# Minibinder edits against a YcsE-related phosphatase

A phenylalanine on a β-strand marked the middle of the binding site on the target, a YcsE-related riboflavin metabolism phosphatase from Mycoplasmopsis felis. Every structure and binding outcome here came from prediction, not measurement.

Target sequence: MSIVDYFIGANGSFVWDNQNKKFLFKNTLNKDEVVKLYDSFSSEIKGFLITDFNKVYKSPQTPLNSWFIKPFEENYKNYDEALLSNTDLYIITINTTNVRDLSNKMETYIKENNFKMEISARWSGGFFITPMNVNKSSTLKNLCSHLNLSMDNLIAFGDSSNDFEMIRDAYYGIAMQRANEKIKSVAKEVAMDCEYDGVFFKLKELKLI

Starting 76-residue minibinder: MSEKLEKIILKFLLAAAAKGNPSLLDYVVQYLQKSEEEKKEIIEDYEKVFDKNNGKALLVFSKDNDLFVKILEKED

Here is the predicted structure of the unmutated complex.
């Protein structure tokens, strides 16, 4: 039994139809714009990652021990402008200790050059850049419309800053315990920590395993 | 019918927890520890998400930058 009918990747930049094994739709970053952004800011960035469907290209200075690289090291390639896809660039991840100042500088640069990208989420260690007007919630709305449904037909679980709009907009949004207070404040339900005593026995008793 | 929906949702949440979002196990365990009245209220709220015309809803869980979407059907 498949637990996934659709996969939405890169903060909403694409939707994969897992039943039919094809893209339902894609929103991409322009390669020339990505290259210009990298070249303009490379000396100020601790880590720069650009993601296509199957691979992540990282700048040489990107820390290898960060939580988003270490588990998936075999899928990473060194950044090389010549190797970047022309058709499948979905999200940029910036690793920096100076999130506010760097993201403000990049946002100004993006706007001044009329690039079709935007900063979609920030956290203490960095920020994401996606195609303009792309986030998890907007892409879910498009998927719902495709299925003749709406966000009123959604039960959604989230915990990260890029989940805020989804949890707010779903009929039944559930914030996990690790979510920040902003996300918890818009959720219908907050999952609490629980005791794991006898969890295996209880699941077996109910015939769920 | 509510009991069938409950089992469907719990089985998919357990599978999702095993595949890569272990915090969903916490939710399932908490749910199983609730009173029968509390469980009934939660399932009634879940039933409200199904579209009136086609009996479908979406179950969505997030991991990092990605979303995993499952279609739920209220069919017998």
């Amino acid at each position: 039994m498949s637990i996934v009918d659709y996969f939405i990747g890169a903060n909403g930049s694409f939707v994969w139809d897992n039943q039919n094994k094809k893209f339902l739709f894609k929103n991409t970053l322009n390669k020339d714009e990505v290259v210009k952004l990298y070249d303009s800011f490379s000396s100020e960035i601790k880590g720069f990652l650009i993601t296509d469907f199957n691979k992540v290209y990282k700048s040489p200075q990107t820390p290898l021990n960060s939580w988003f690289i270490k588990p998936f090291e075999e899928n990473y390639k060194n950044y090389d402008e010549a190797l970047l896809s022309n058709t499948d660039l979905y999200i940029i991840t910036i690793n920096t200790t100076n999130v506010r100042d760097l993201s403000n500088k990049m946002e100004t640069y993006i706007k001044e050059n009329n690039f079709k990208m935007e900063i979609s989420a920030r956290w203490s260690g960095g920020f994401f850049i996606t195609p303009m007007n792309v986030n998890k919630s907007s892409t879910l709305k498009n998927l719902c419309s495709h299925l003749n449904l709406s966000m009123d037909n959604l039960i959604a679980f989230g915990d990260s800053s890029n989940d805020f709009e989804m949890i707010r907009d779903a009929y039944y949004g559930i914030a996990m315990q690790r979510a920040n207070e902003k996300i918890k404040s818009v959720a219908k339900e907050v999952a609490m920590d629980c005791e794991y005593d006898g969890v295996f026995f209880k699941l077996k008793e109910l015939k769920l395993i | 019918m509510s009991e069938k929906l409950e089992k469907i949702i719990l089985k998919f949440l357990l599978a999702a927890a095993a595949k890569g979002n272990p915090s969903l196990l916490d939710y399932v365990v908490q749910y199983l520890q609730k009173s029968e009245e509390e469980k009934k209220e939660i399932i009634e709220d879940y039933e409200k998400v199904f579209d009136k015309n086609n009996g479908k809803a979406l179950l969505v869980f997030s991991k990092d930058n990605d979303l995993f979407v499952k279609i739920l059907e209220k069919e017998d």

That phenylalanine, target Phe157, met side chains from the binder's first two helices and first strand. The binder's first strand paired with target Asn153 to Phe157, and its second with target Asp5 to Ile8. Each mutant was compared with the parent, the best design up to that point.

## 1. D45L+L67N

D45L+L67N was of interest because it left predicted binding about level. Binder Leu45, in the third helix, added target Tyr171 to its contact with Tyr172. On the second strand, binder Asn67 kept the backbone pairing with target Ile8 but lost leucine's packing against Lys136, Leu140 and Met166. Binder Tyr27 also lost its hydrogen bond to target Glu189. The parent was retained.

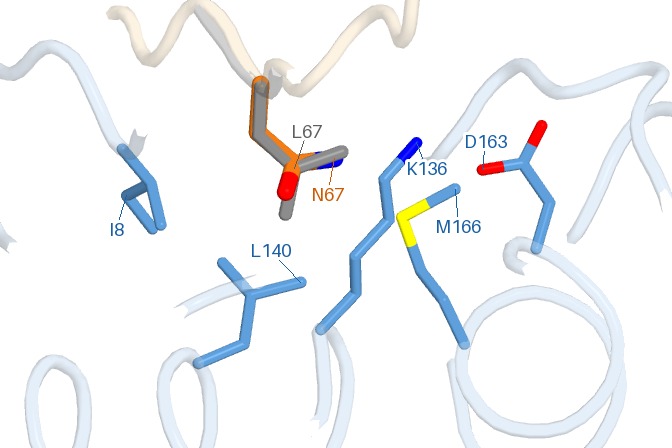
L67N near target Ile8, Leu140 and Met166, with the old side chain gray, the new one orange and target residues blue. Dashes in these pictures mark polar contacts in a single prediction; the discussion ignores those that don't recur across predictions.

## 2. Y27L+F50L

For Y27L+F50L, the computed result was a loss of binding relative to the parent. In the second helix, binder Tyr27 had lain against target Phe157 and Ile174 and hydrogen-bonded to Glu189. Leucine kept Phe157 and reached Met176 but lost Ile174 and Glu189. Binder loop position 50 had little target contact either way, making the missing tyrosine the likelier cause.

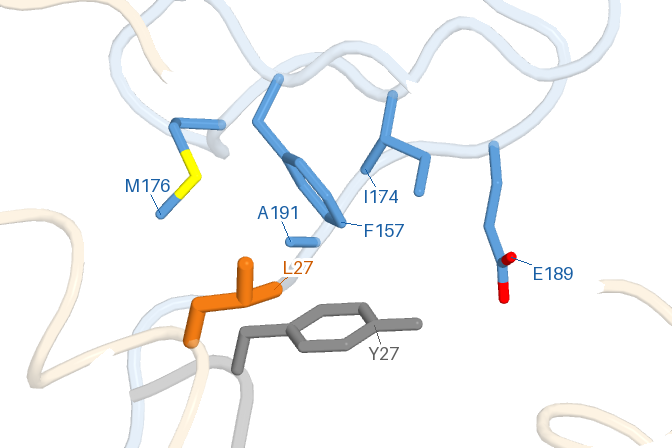
Y27L with target Phe157, Ile174 and Glu189.

## 3. K56E+L67N

Our model estimated that K56E+L67N did not appreciably change binding, so the parent stayed. Binder Glu56, on the first strand, only grazed target Leu149, where lysine had packed. Binder Asn67 again kept only target Ile8, suggesting that backbone pairing mattered more here than leucine's hydrophobic bulk.

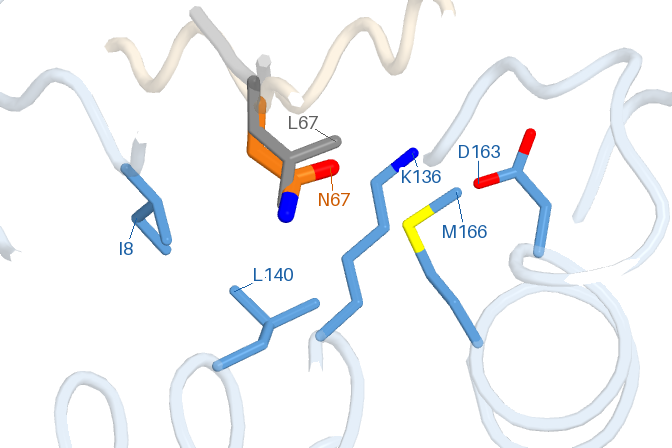
L67N with target Ile8, Lys136, Leu140 and Met166.

## 4. L10R+I71P

L10R+I71P merited attention because it impaired predicted binding. Binder Arg10, in the first helix, still touched target Leu208 but brought a charge to a hydrophobic contact. Binder Pro71 kept its packing on target Asp5 and Tyr6 but lost the backbone hydrogen bond to Asp5, which proline cannot donate. Either edit could have been responsible.

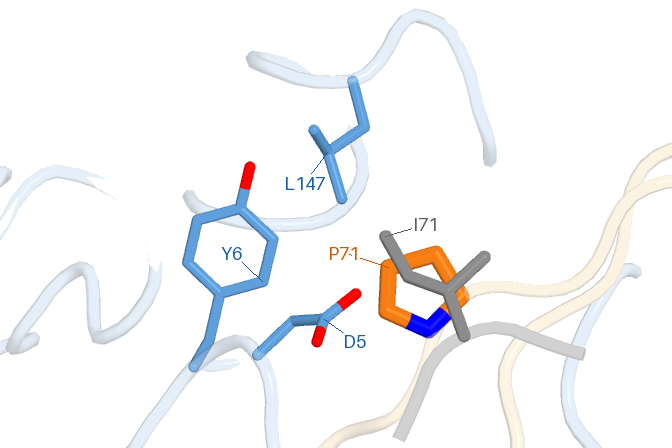
I71P beside target Asp5 and Tyr6.

## 5. V49F+N54K

Modelled binding of V49F+N54K fell below the parent's. Binder Phe49, in the third helix, added target Asp152 but lost the backbone hydrogen bond to Asn153, while binder Asp45 and Lys48 lost target Tyr172 and Tyr171, respectively. The ring may have crowded the helix away. A new hydrogen bond from binder Lys54 to the backbone of target Asn148 evidently did not compensate.

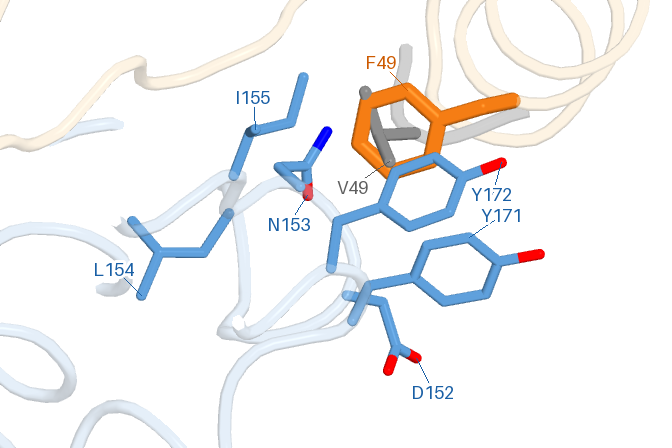
V49F among target Asp152, Asn153, Ile155 and Tyr171.

## 6. K19E+F68K

Our model estimated that K19E+F68K boosted binding, and this mutant became the parent. Binder Glu19, in the first helix, touched target Ile3 as lysine had. Binder Lys68, on the second strand, kept target Val4 but gave up Phe7. Elsewhere, binder Lys52 gained target Asp152 and Tyr171. The contacts at the edited positions did not explain the gain.

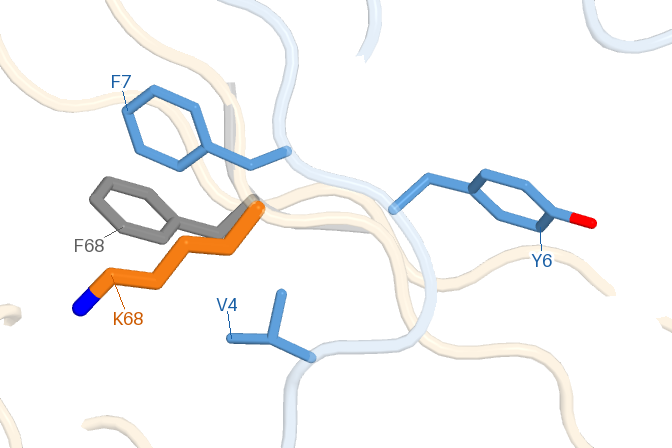
F68K with target Val4, Tyr6 and Phe7.

## 7. L10Y+E19K

L10Y+E19K was notable because it weakened predicted binding. Binder Tyr10 made no lasting contact where leucine had rested on target Leu208, and the restored binder Lys19 still touched target Ile3. Both replacements of binder Leu10 had accompanied losses, consistent with a preference for an aliphatic side chain, although reversing K19E may have contributed.

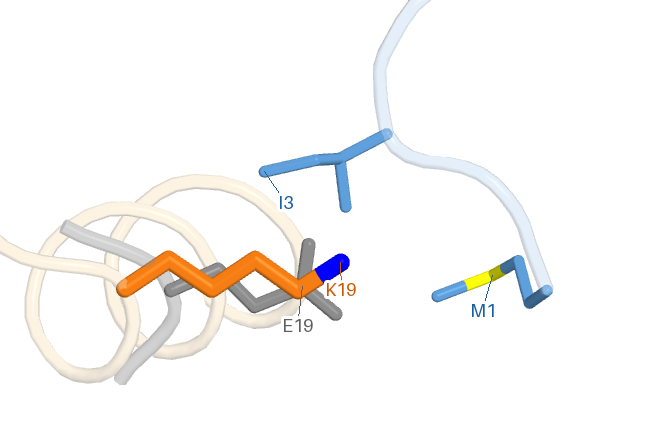
E19K near target Met1 and Ile3.

## 8. V29Y+L58A

For V29Y+L58A, the result was a large loss in computed binding. Binder Ala58 preserved the first strand's pairing with target Asn153 and Ile155 but lost all packing against Leu147, Leu149 and Leu154, probably leaving a hydrophobic cavity. In the second helix, binder Tyr29 kept target Val199 and exchanged Cys194 for Leu203. Its bulk may have added to the cost, as several first-helix contacts also disappeared.

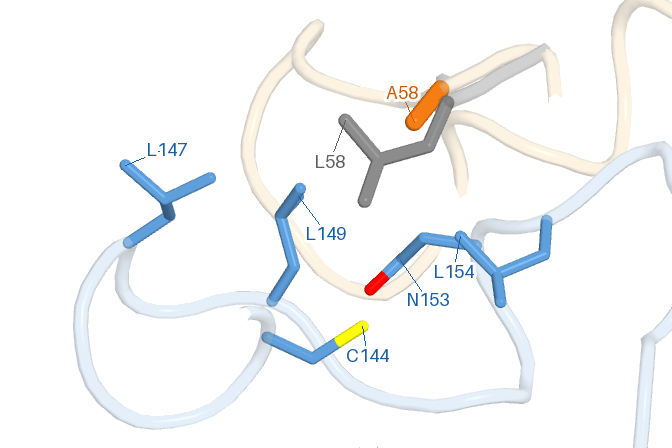
L58A facing target Leu147, Leu149 and Leu154.

## 9. K48R+N65R

Our model estimated that K48R+N65R made little difference to binding, and the parent was kept. Binder Arg48 packed against target Tyr171 as lysine had. In the loop between the strands, binder Arg65 retained backbone bonds to target Ala10 and Asn11, trading a hydrogen bond with Asn162 for contact with Ile91. The changes may have cancelled.

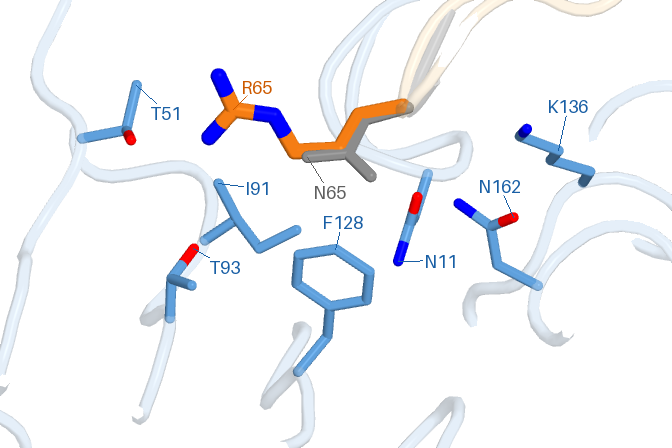
N65R with target Asn11, Ile91, Phe128 and Asn162.

## 10. Q30S+Q33S

Q30S+Q33S was of interest because it improved predicted binding, becoming the new parent. Binder Ser30 kept target Ala191 and the hydrogen bond to the Met192 backbone, while binder Ser33 packed against target Cys194, which glutamine had only brushed. Shorter side chains may have let the second helix settle closer: binder Asp26 gained a backbone hydrogen bond to target Gln177, and binder Tyr27 reached target Met176.

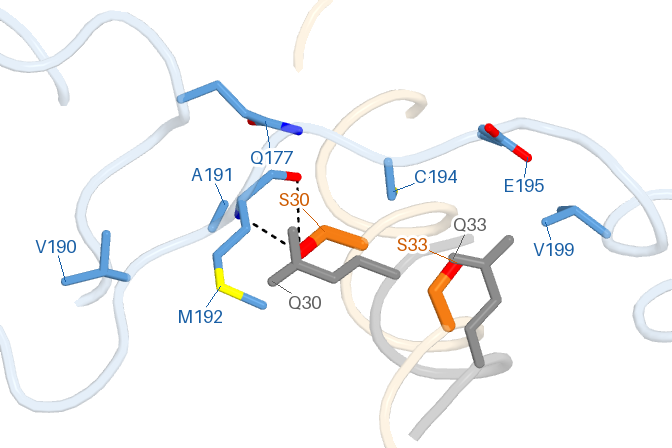
Q30S+Q33S near target Ala191, Met192 and Cys194.

## 11. D26I+Y27F

Modelled binding of D26I+Y27F dropped far below the parent's. Binder Ile26 lost aspartate's hydrogen bonds to target Gln177 and Tyr196. Binder Phe27 still lay against target Phe157 and Ile174 but, lacking a hydroxyl, could not bond to Glu189. The combined polar losses were the probable cause, since the Glu189 bond had also vanished in mutant 1 without a net penalty.

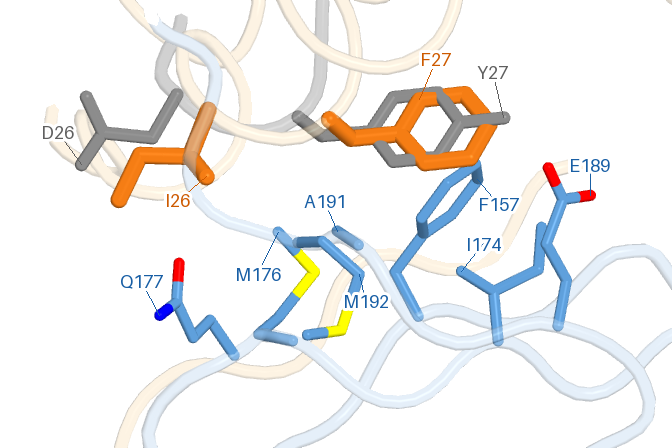
D26I+Y27F with target Phe157, Gln177 and Glu189.

## 12. Y46M+V49A

Our model estimated that Y46M+V49A strengthened binding, and both edits were carried forward. Binder Met46 kept target Ile155 and Tyr172 while releasing Ile174. Binder Ala49 kept valine's packing partners and recovered the backbone hydrogen bond to target Asn153. Binder Asp45 gained a hydrogen bond to target Tyr171, and binder Glu36 a salt bridge to target Lys202. Together with V49F, this suggested that the third helix fitted better with less bulk.

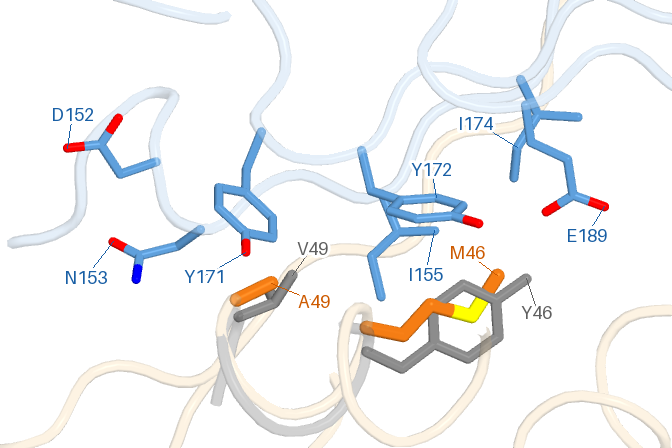
Y46M+V49A against target Asn153, Ile155, Tyr171 and Tyr172.

## 13. S30L+V60M

S30L+V60M merited attention because it reduced predicted binding. Binder Leu30 reached target Cys194 but lost the hydrogen bond to the Met192 backbone, which both serine and glutamine had made. Binder Met60 maintained the first strand's pairing while exchanging target Leu140 for Met166. The lost polar contact, a poorer fit of the longer methionine, or both may have been responsible.

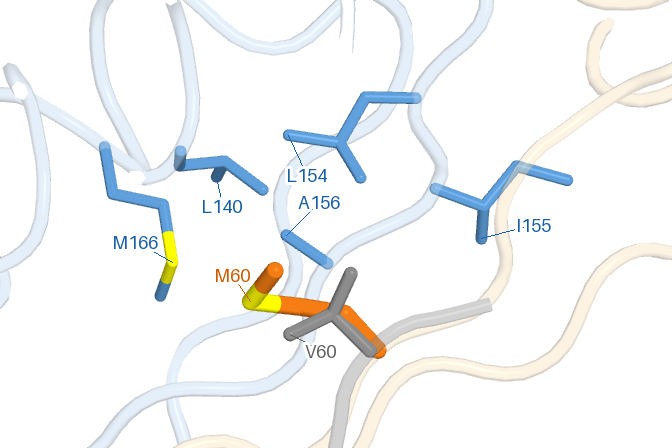
V60M among target Leu140, Leu154, Ala156 and Met166.

## 14. A16P+D26N

For A16P+D26N, computed binding was weaker than the parent's. Binder Asn26 gave up target Gln177 and hydrogen-bonded instead to the backbones of Met192 and Cys194. Binder Pro16 replaced an alanine that had scarcely met the target. Proline may have distorted the first helix, whose contacts with target Leu206 and Leu208 were reduced.

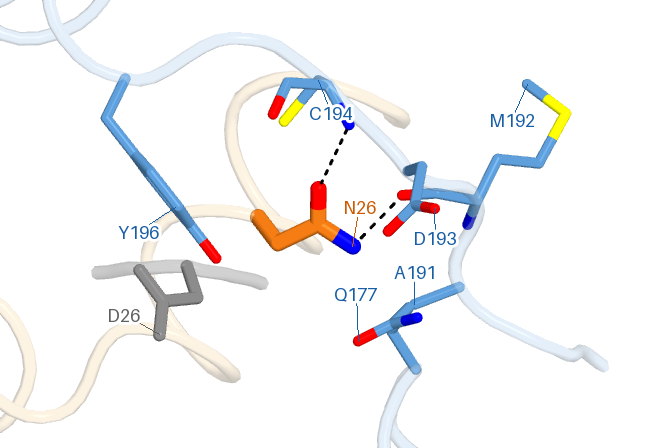
D26N near target Gln177, Met192 and Cys194.

## 15. E19Y+V29D

Our model estimated that E19Y+V29D left binding essentially unchanged, so neither edit was kept. Binder Tyr19 still touched target Ile3, and binder Asp29 retained target Cys194 and Val199. Aspartate is close to valine in size, so position 29 may have been more tolerant of charge than of bulk.

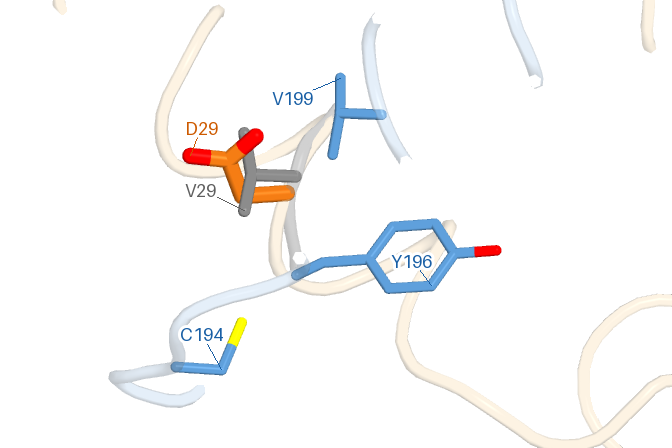
V29D with target Cys194 and Val199.

## The best design and what the target favored

The best design was mutant 12, carrying K19E+Q30S+Q33S+Y46M+V49A+F68K. Its predicted binding was far better than the starting design's, with a confidently modelled interface.

Final sequence: MSEKLEKIILKFLLAAAAEGNPSLLDYVVSYLSKSEEEKKEIIEDMEKAFDKNNGKALLVFSKDNDLKVKILEKED

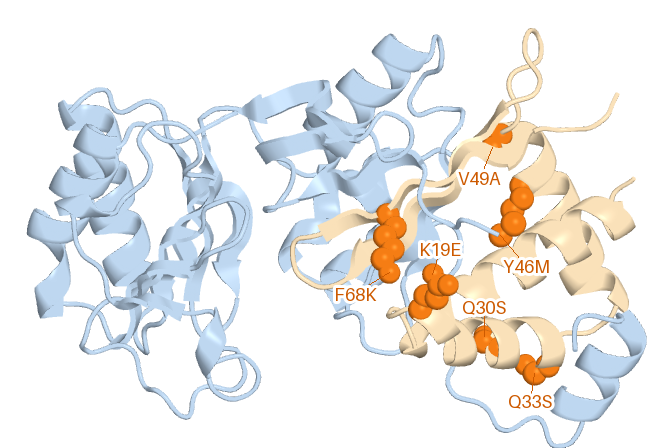
The final complex, with the target pale blue, the binder pale orange and side chains that differ from the start as orange spheres.

Edits came in pairs, so preferences at single positions remained inferences. The predictions favored two binder strands paired with the target's backbone, supported by aliphatic side chains: binder Leu58 against target Leu147, Leu149 and Leu154, binder Val60 against target Leu140, and binder Leu10 against target Leu208.

In the second helix, they favored binder Tyr27 spanning target Phe157 and Glu189, binder Asp26 beside target Gln177, and small polar serines at binder positions 30 and 33. In the third, they favored binder Met46 and Ala49 against target Ile155 and the Tyr171–Tyr172 pair. Binder positions 45, 48, 56, 65 and 67 appeared more tolerant.

The predictions argued against shrinking binder Leu58, stripping the polar groups from binder positions 26, 27 and 30, placing aromatic rings at 10, 29 or 49, and introducing proline at 16 or 71.